# Interface mutations in a minibinder for a CRM domain-containing protein

The target is a CRM domain-containing protein with the sequence: MSLTSKQRAFLNSQAHTLKPIIQIGKNGLNDQIKTSVRQALDARELIKVTLLQNTDENIHEVAEILEEEIGVDTVQKIGRILILFKQSSKKENRKISKKVKEI

The starting minibinder has the sequence: SPNEVRPLTPEERRAVEEYAREFRELAREYRELIARDPGNRDLRDNAEEVEYYAGMAEELLRGGASPLELEIYRESYLLTAELAREEVARALQ

Predicted complex (target, then binder):
Amino acid sequence: MSLTSKQRAFLNSQAHTLKPIIQIGKNGLNDQIKTSVRQALDARELIKVTLLQNTDENIHEVAEILEEEIGVDTVQKIGRILILFKQSSKKENRKISKKVKEI
Amino acid sequence: SPNEVRPLTPEERRAVEEYAREFRELAREYRELIARDPGNRDLRDNAEEVEYYAGMAEELLRGGASPLELEIYRESYLLTAELAREEVARALQ
Repeated sequence: MSLTSKQRAFLNSQAHTLKPIIQIGKNGLNDQIKTSVRQALDARELIKVTLLQNTDENIHEVAEILEEEIGVDTVQKIGRILILFKQSSKKENRKISKKVKEI
Repeated sequence: SPNEVRPLTPEERRAVEEYAREFRELAREYRELIARDPGNRDLRDNAEEVEYYAGMAEELLRGGASPLELEIYRESYLLTAELAREEVARALQ
């Protein structure tokens, strides 16, 4: 299910102060990075990912792969920053997704 | 009340207008980049994003806003304009 424009704006506002917790560097979007993305989204629901200057990865392709393989929603992808959202499988972690649903 | 819609104060109006001016400037710069590279889907997507936020300012200025809506707009400006500004500067080099 895709996010509405209002839901994306809300998620964007929540992401402003987040520190990037996952970096994609020279080794690209590998299985270890994908596992880290899955675990981080399940815990936090909203994360910021940085493509480091030494990566050959294209941000659009990274977002597409993560959407297809992990089921993330891309909140924003500008420059080297990718902001991702996914409802947690754990009820106790569904704080942001509960607010998104009310919008 | 943080959810009640009301007219913007003069200070809030000035801030929203300033953020909107930057979004419109960025949109114009994106259109120049797109003219140079018309097949670049990321540039078009990002131009649409900054245009969306410029349009949101018109709604807030015309119809008022709640304090929550103003906070959402300000935080979105701080993040999105910064990222867009960096992308445009890098692309113009």

All structures and outcomes described here come from computational prediction, and none has been measured experimentally.

## Contacts with the target's H16, R8 and I78

The first design carries E75A, in helix 3 of the binder, where the glutamate rests against the target's S13 and hydrogen-bonds to its H16. It ranks far below the starting sequence, which serves as the baseline until a variant outranks it. No reliable binding arrangement emerges. Alanine cannot make the hydrogen bond, but that need not be the cause.

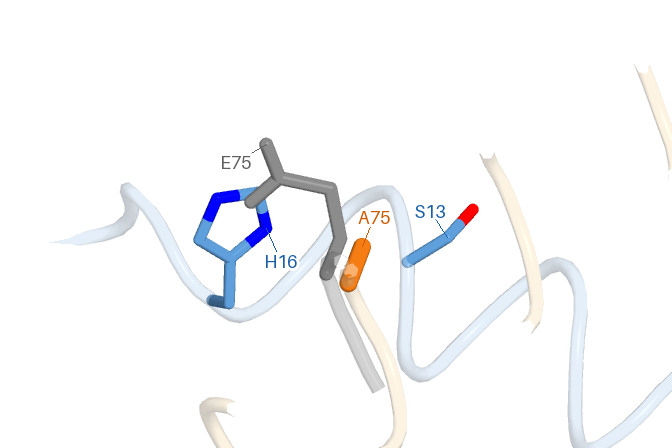
Binder mutation E75A beside target S13 and H16, with the old side chain gray, the new one orange and the target's residues blue. Here and below, any dashes link polar atoms that lie close in one sampled model; some don't hold up in repeat predictions, and the text doesn't count them.

The next design combines R41Q and E49T in binder helix 2. R41 only grazes the target's H60, whereas E49 forms a salt bridge with target R8 and a hydrogen bond with target Q76. The calculation strongly disfavors the pair and leaves the binder's placement uncertain. Short, neutral threonine probably forfeits the salt bridge, although the two mutations cannot be separated.

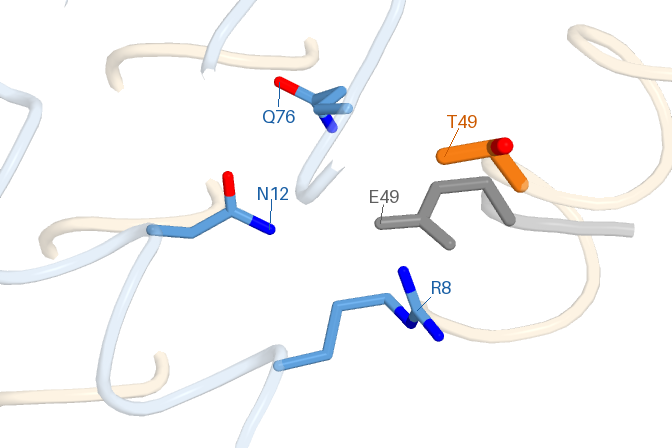
Binder mutation E49T with target R8, N12 and Q76.

E49S changes the same partner of target R8 and Q76, now alongside L83R, which replaces a helix 3 leucine nestled against the target's I78 and I81. This design is predicted to bind much more weakly, and its geometry is unresolved. Losing a charge pair and bringing a charge onto a hydrophobic patch could both contribute.

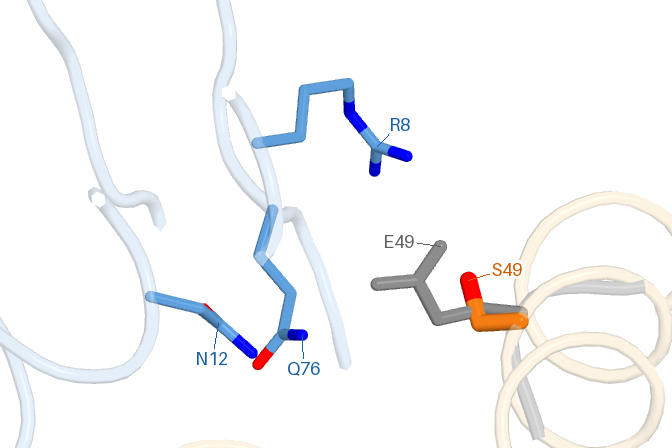
Binder mutation E49S, overlaid on the baseline pose, with target R8, N12 and Q76.

E75P returns to the binder glutamate facing target S13 and H16. It is expected to hurt severely, and yields no dependable complex. Proline lacks a backbone amide hydrogen and may distort helix 3.

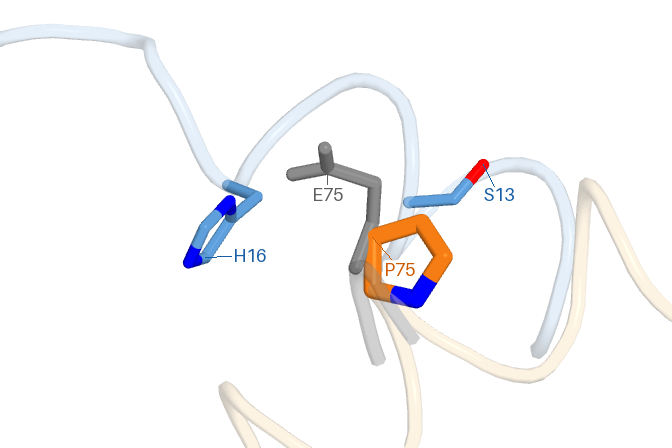
Binder mutation E75P near target S13 and H16.

Farther along that helix, E87A shortens a side chain lying against the target's I78. The design ranks lower than the baseline, with no clear docking position. The methylene groups of glutamate may cover the isoleucine in a way that alanine cannot.

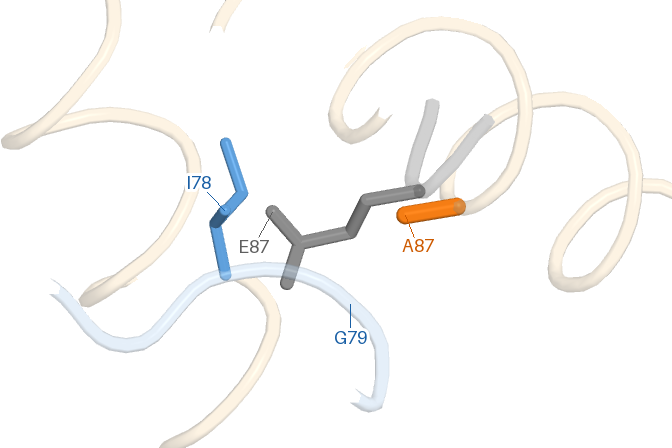
Binder mutation E87A beside target I78 and G79.

L83F alters only the binder leucine that meets target I78 and I81. Predicted binding is much weaker, and the model cannot place the binder with confidence. Because phenylalanine is also hydrophobic, the result suggests that size and shape matter on this patch.

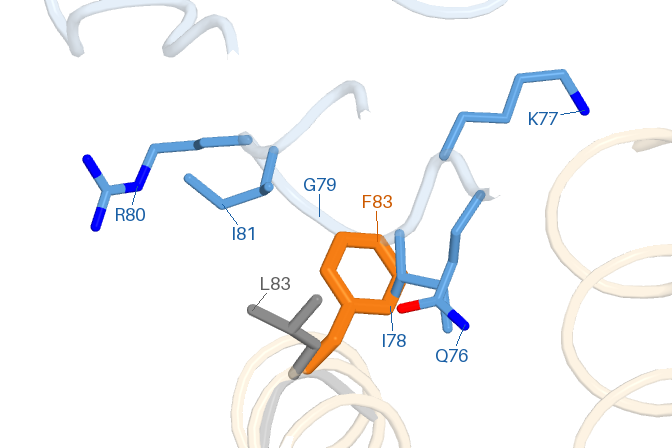
Binder mutation L83F, overlaid on the baseline pose, with target residues Q76 through I81.

With E75Q, the binder residue contacting target S13 and H16 keeps its length but loses its charge. The mutation is heavily disfavored by the calculation. Glutamine can still form hydrogen bonds, yet no trustworthy interface appears, so that ability alone seems insufficient.

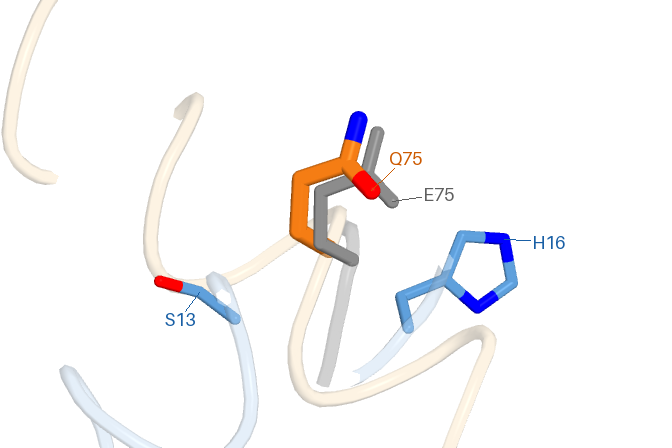
Binder mutation E75Q with target S13 and H16.

E75N puts a shorter amide in place of the same glutamate, opposite target S13 and H16. It is expected to hurt, though less than glutamine does. The complex is again uncertain and offers no explanation for the difference. The starting sequence remains the baseline.

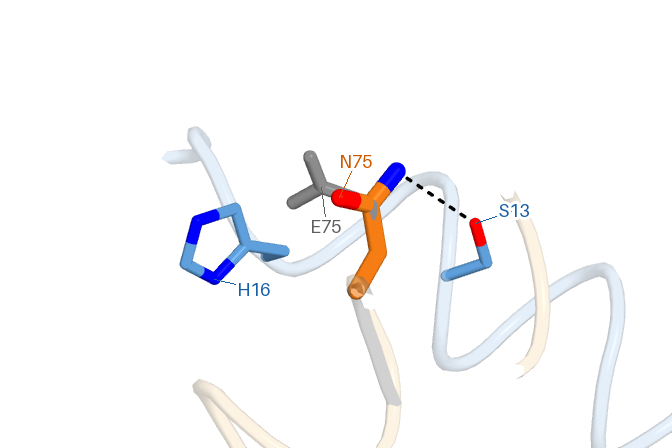
Binder mutation E75N facing target S13 and H16.

R41V and E75G together replace the binder arginine that brushes target H60 and the glutamate that engages target S13 and H16. This design ranks higher and becomes the baseline, so both mutations are carried forward. V41 stays in marginal contact with target H60, while G75 skims target N12, S13 and H16. Elsewhere, binder E49 settles against target Q76, and binder T80 loses a hydrogen bond to target N12.

The hydrogen bond from position 75 thus appears dispensable, at least alongside V41. Neither mutation can be credited alone, and the contacts do not explain why this pair fares differently from the other replacements of E75.

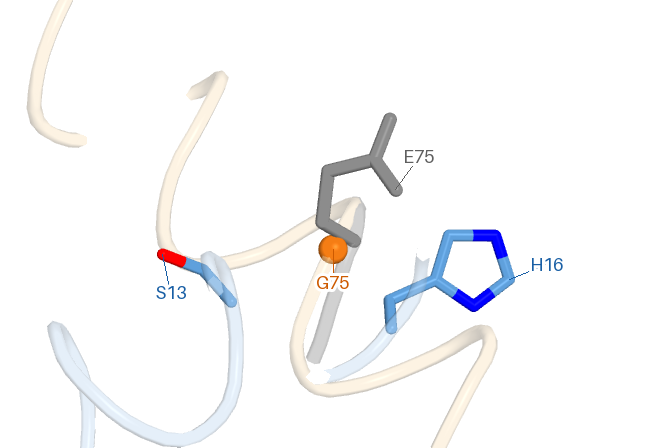
Binder mutation E75G beside target S13 and H16.

## Along the target helix bearing A9, F10 and N12

I72L and L78F both fall in binder helix 3, where I72 sits against target A9, F10 and S13, and L78 against target H16. The combination is predicted to bind far more weakly than the new baseline, without a well-defined arrangement. Either the shifted branch point or the added ring might spoil the fit.

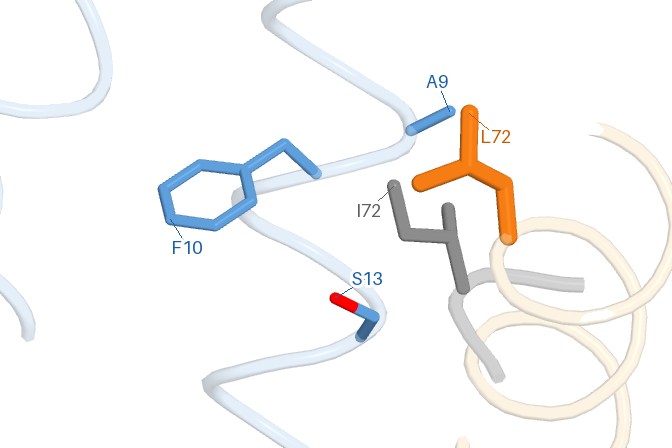
Binder mutation I72L with target A9, F10 and S13.

I72Y exchanges the isoleucine covering target A9, F10 and S13 for an aromatic residue. The ranking is essentially unchanged, and the baseline keeps I72. Tyrosine retains target A9 and F10 and reaches I103 in place of S13. Binder D42 gains a hydrogen bond to target N58, and binder E69 and Y73 meet target K6 and A9, respectively. However, binder Y52 loses its packing against target S5, and binder S76 its hydrogen bond to the backbone of target A9. These changes plausibly offset one another.

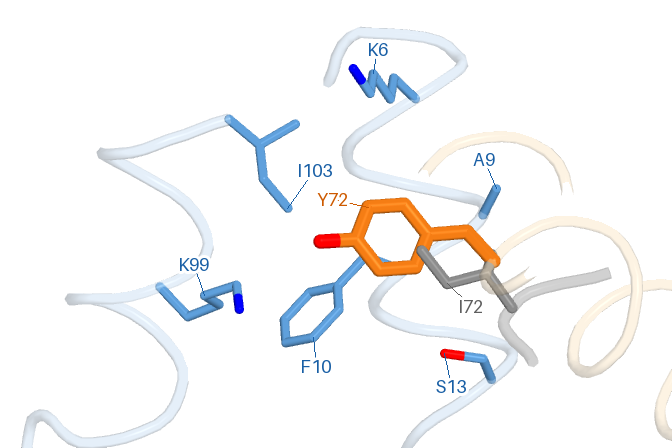
Binder mutation I72Y among target K6, A9, F10, S13, K99 and I103.

I72M offers the same target surface of A9, F10 and S13 a flexible, unbranched side chain. It ranks far lower, and no convincing complex forms. Since isoleucine and tyrosine are both accommodated, the site may depend more on a particular shape than on hydrophobicity alone.

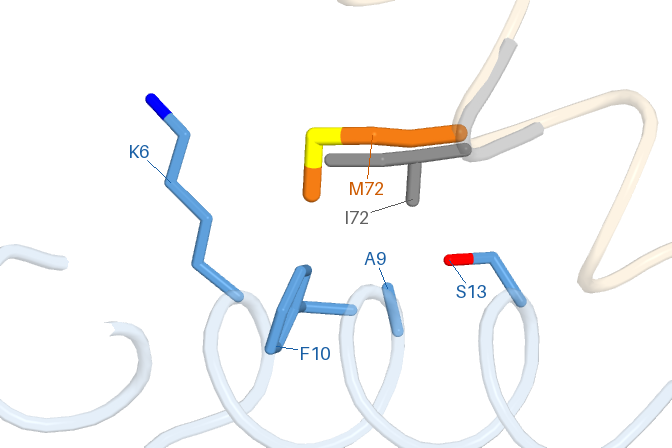
Binder mutation I72M near target K6, A9, F10 and S13.

In binder helix 2, Y53Q replaces a tyrosine that hydrogen-bonds to the target's N12. The calculation favors this mutation, and it joins the baseline. Q53 itself hardly reaches that asparagine, but binder D42 and Y52 gain hydrogen bonds to target N58 and S5, respectively, and binder E69 forms a salt bridge with target K6. Binder I72 loses its packing against target S13, and binder S76 its bond to the backbone of target A9. Removing the bulky ring may let the helices settle into better polar contacts elsewhere.

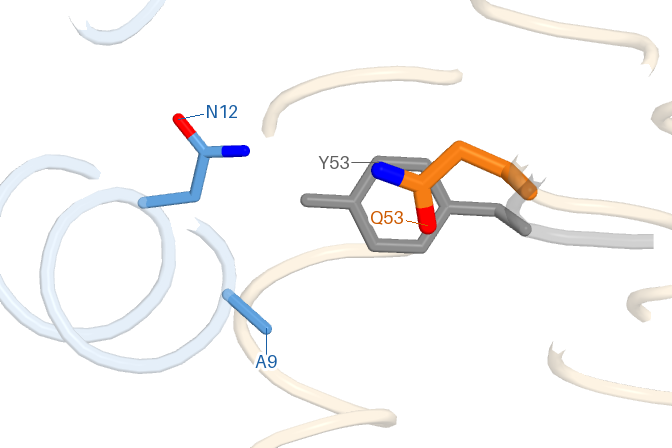
Binder mutation Y53Q beside target A9 and N12.

The following design introduces charges through M56E and L79K. Binder M56 makes only glancing contact with target A9, while L79 lies against target N12 and H16. The pair is expected to hurt greatly, and leaves the binding mode undetermined. Burying lysine where leucine fitted is a likely cost, though the glutamate may also contribute.

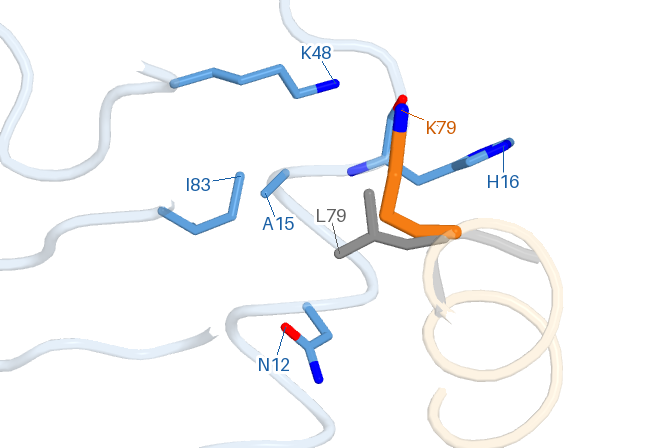
Binder mutation L79K, overlaid on the baseline pose, with target N12, A15, H16, K48 and I83.

## Around the target strand from Q76 to I78

N46S shortens an asparagine in binder helix 2 that presses against the target's I78. The design is predicted to bind much more tightly and becomes the baseline. Serine only lightly contacts target K77, I78 and G79, but its neighbors engage more closely. Binder V41 now rests on target H60, while binder D42 trades its hydrogen bond with target N58 for packing and bonds to the backbone of target I59. The smaller side chain probably allows this part of helix 2 to seat better.

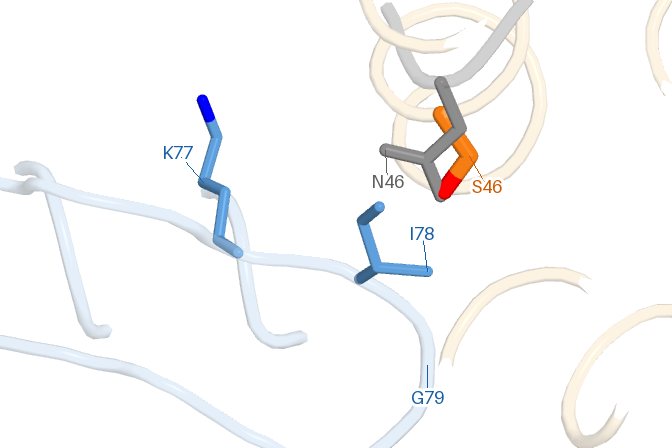
Binder mutation N46S with target K77, I78 and G79.

E49R reverses the charge of the binder residue that pairs with target R8 and both touches and hydrogen-bonds to target Q76. It is strongly disfavored by the calculation, which finds no credible placement. Repulsion from the target arginine is a likely reason, and the need for an acid would also fit the designs containing E49T and E49S.

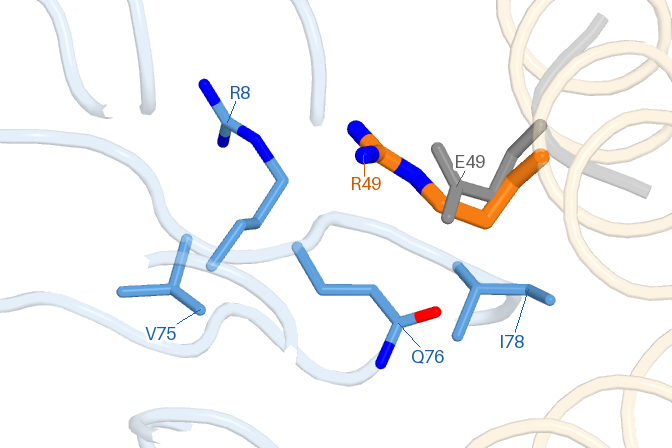
Binder mutation E49R near target R8, V75, Q76 and I78.

D45L substitutes a nonpolar residue for the helix 2 aspartate that hydrogen-bonds to target H60 and forms a close salt bridge with target K77. The design ranks far below the baseline. Leucine still lies against the histidine but makes neither polar interaction. Binder E49 also loses its hydrogen bond to target Q76, and binder S76 and L79 lose packing against target A9 and I83, respectively. The aspartate may therefore help position the whole interface.

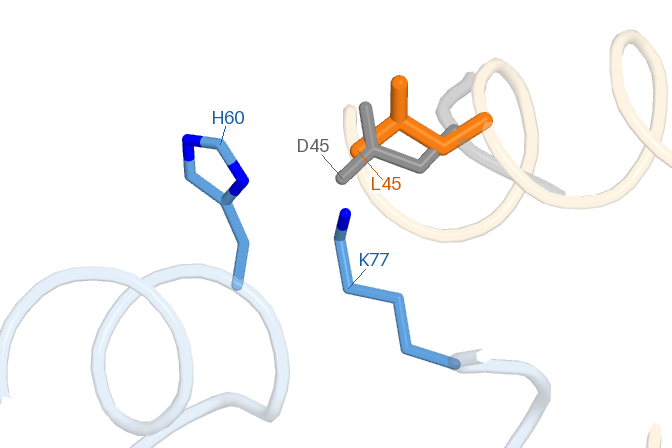
Binder mutation D45L beside target H60 and K77.

E82G and L83V alter adjacent residues of binder helix 3, the first hydrogen-bonded to target H16 and the second fitted against target I78 and I81. Much weaker binding is predicted, with no reliable structure for the complex. Glycine removes the bonding group and may loosen the helix, while valine may be too short for the patch; their separate effects are unknown.

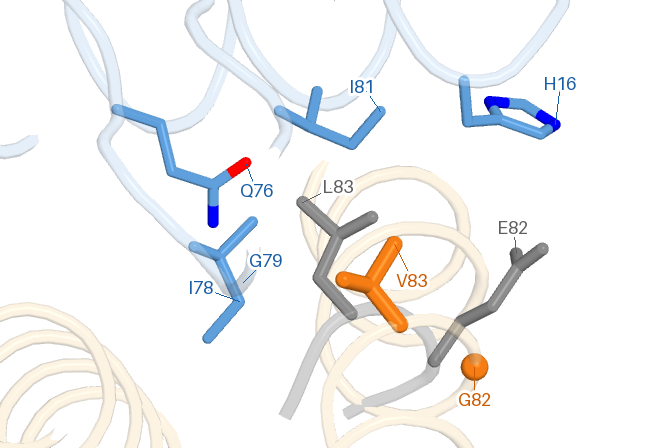
Binder mutations E82G and L83V with target H16, Q76, I78, G79 and I81.

## The interface as a whole

The best design carries R41V, N46S, Y53Q and E75G, ranks far above the start and has a confidently predicted interface. Its sequence is: SPNEVRPLTPEERRAVEEYAREFRELAREYRELIARDPGNVDLRDSAEEVEYQAGMAEELLRGGASPLELEIYRGSYLLTAELAREEVARALQ

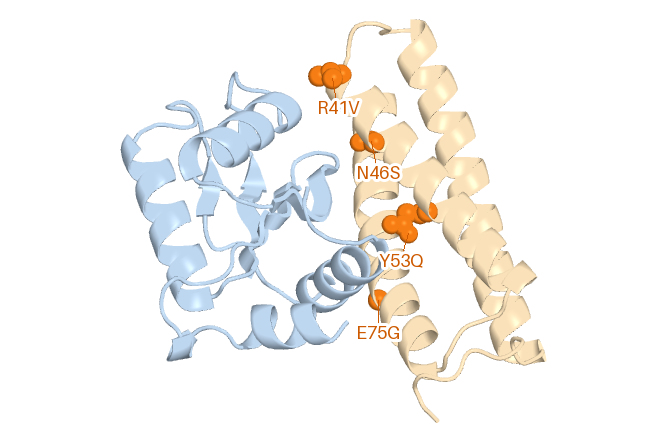
The final complex, with the target pale blue, the binder pale orange and the side chains that differ from the start as orange spheres.

On binder helix 2, the predictions favor acidic residues facing the target's basic ones: D45 for K77 and E49 for R8, with binder D42 bonding to the target backbone at I59 and H60. On helix 3, they favor closely fitting hydrophobic side chains: isoleucine or tyrosine at 72 for target A9 and F10, leucine at 83 for target I78 and I81, and probably leucines at 78 and 79 near target H16. Binder E87 adds packing against target I78, while binder E69 and E82 supply polar contacts to target K6 and H16.

Smaller residues are preferred at some neighboring binder positions, namely serine at 46, glutamine at 53 and, as a pair, valine at 41 with glycine at 75. The predictions argue against removing the acids at 45 and 49, shortening E87 to alanine, or placing proline at 75, methionine at 72 or phenylalanine at 83. Less directly, they also discourage positive charges at 79 and 83.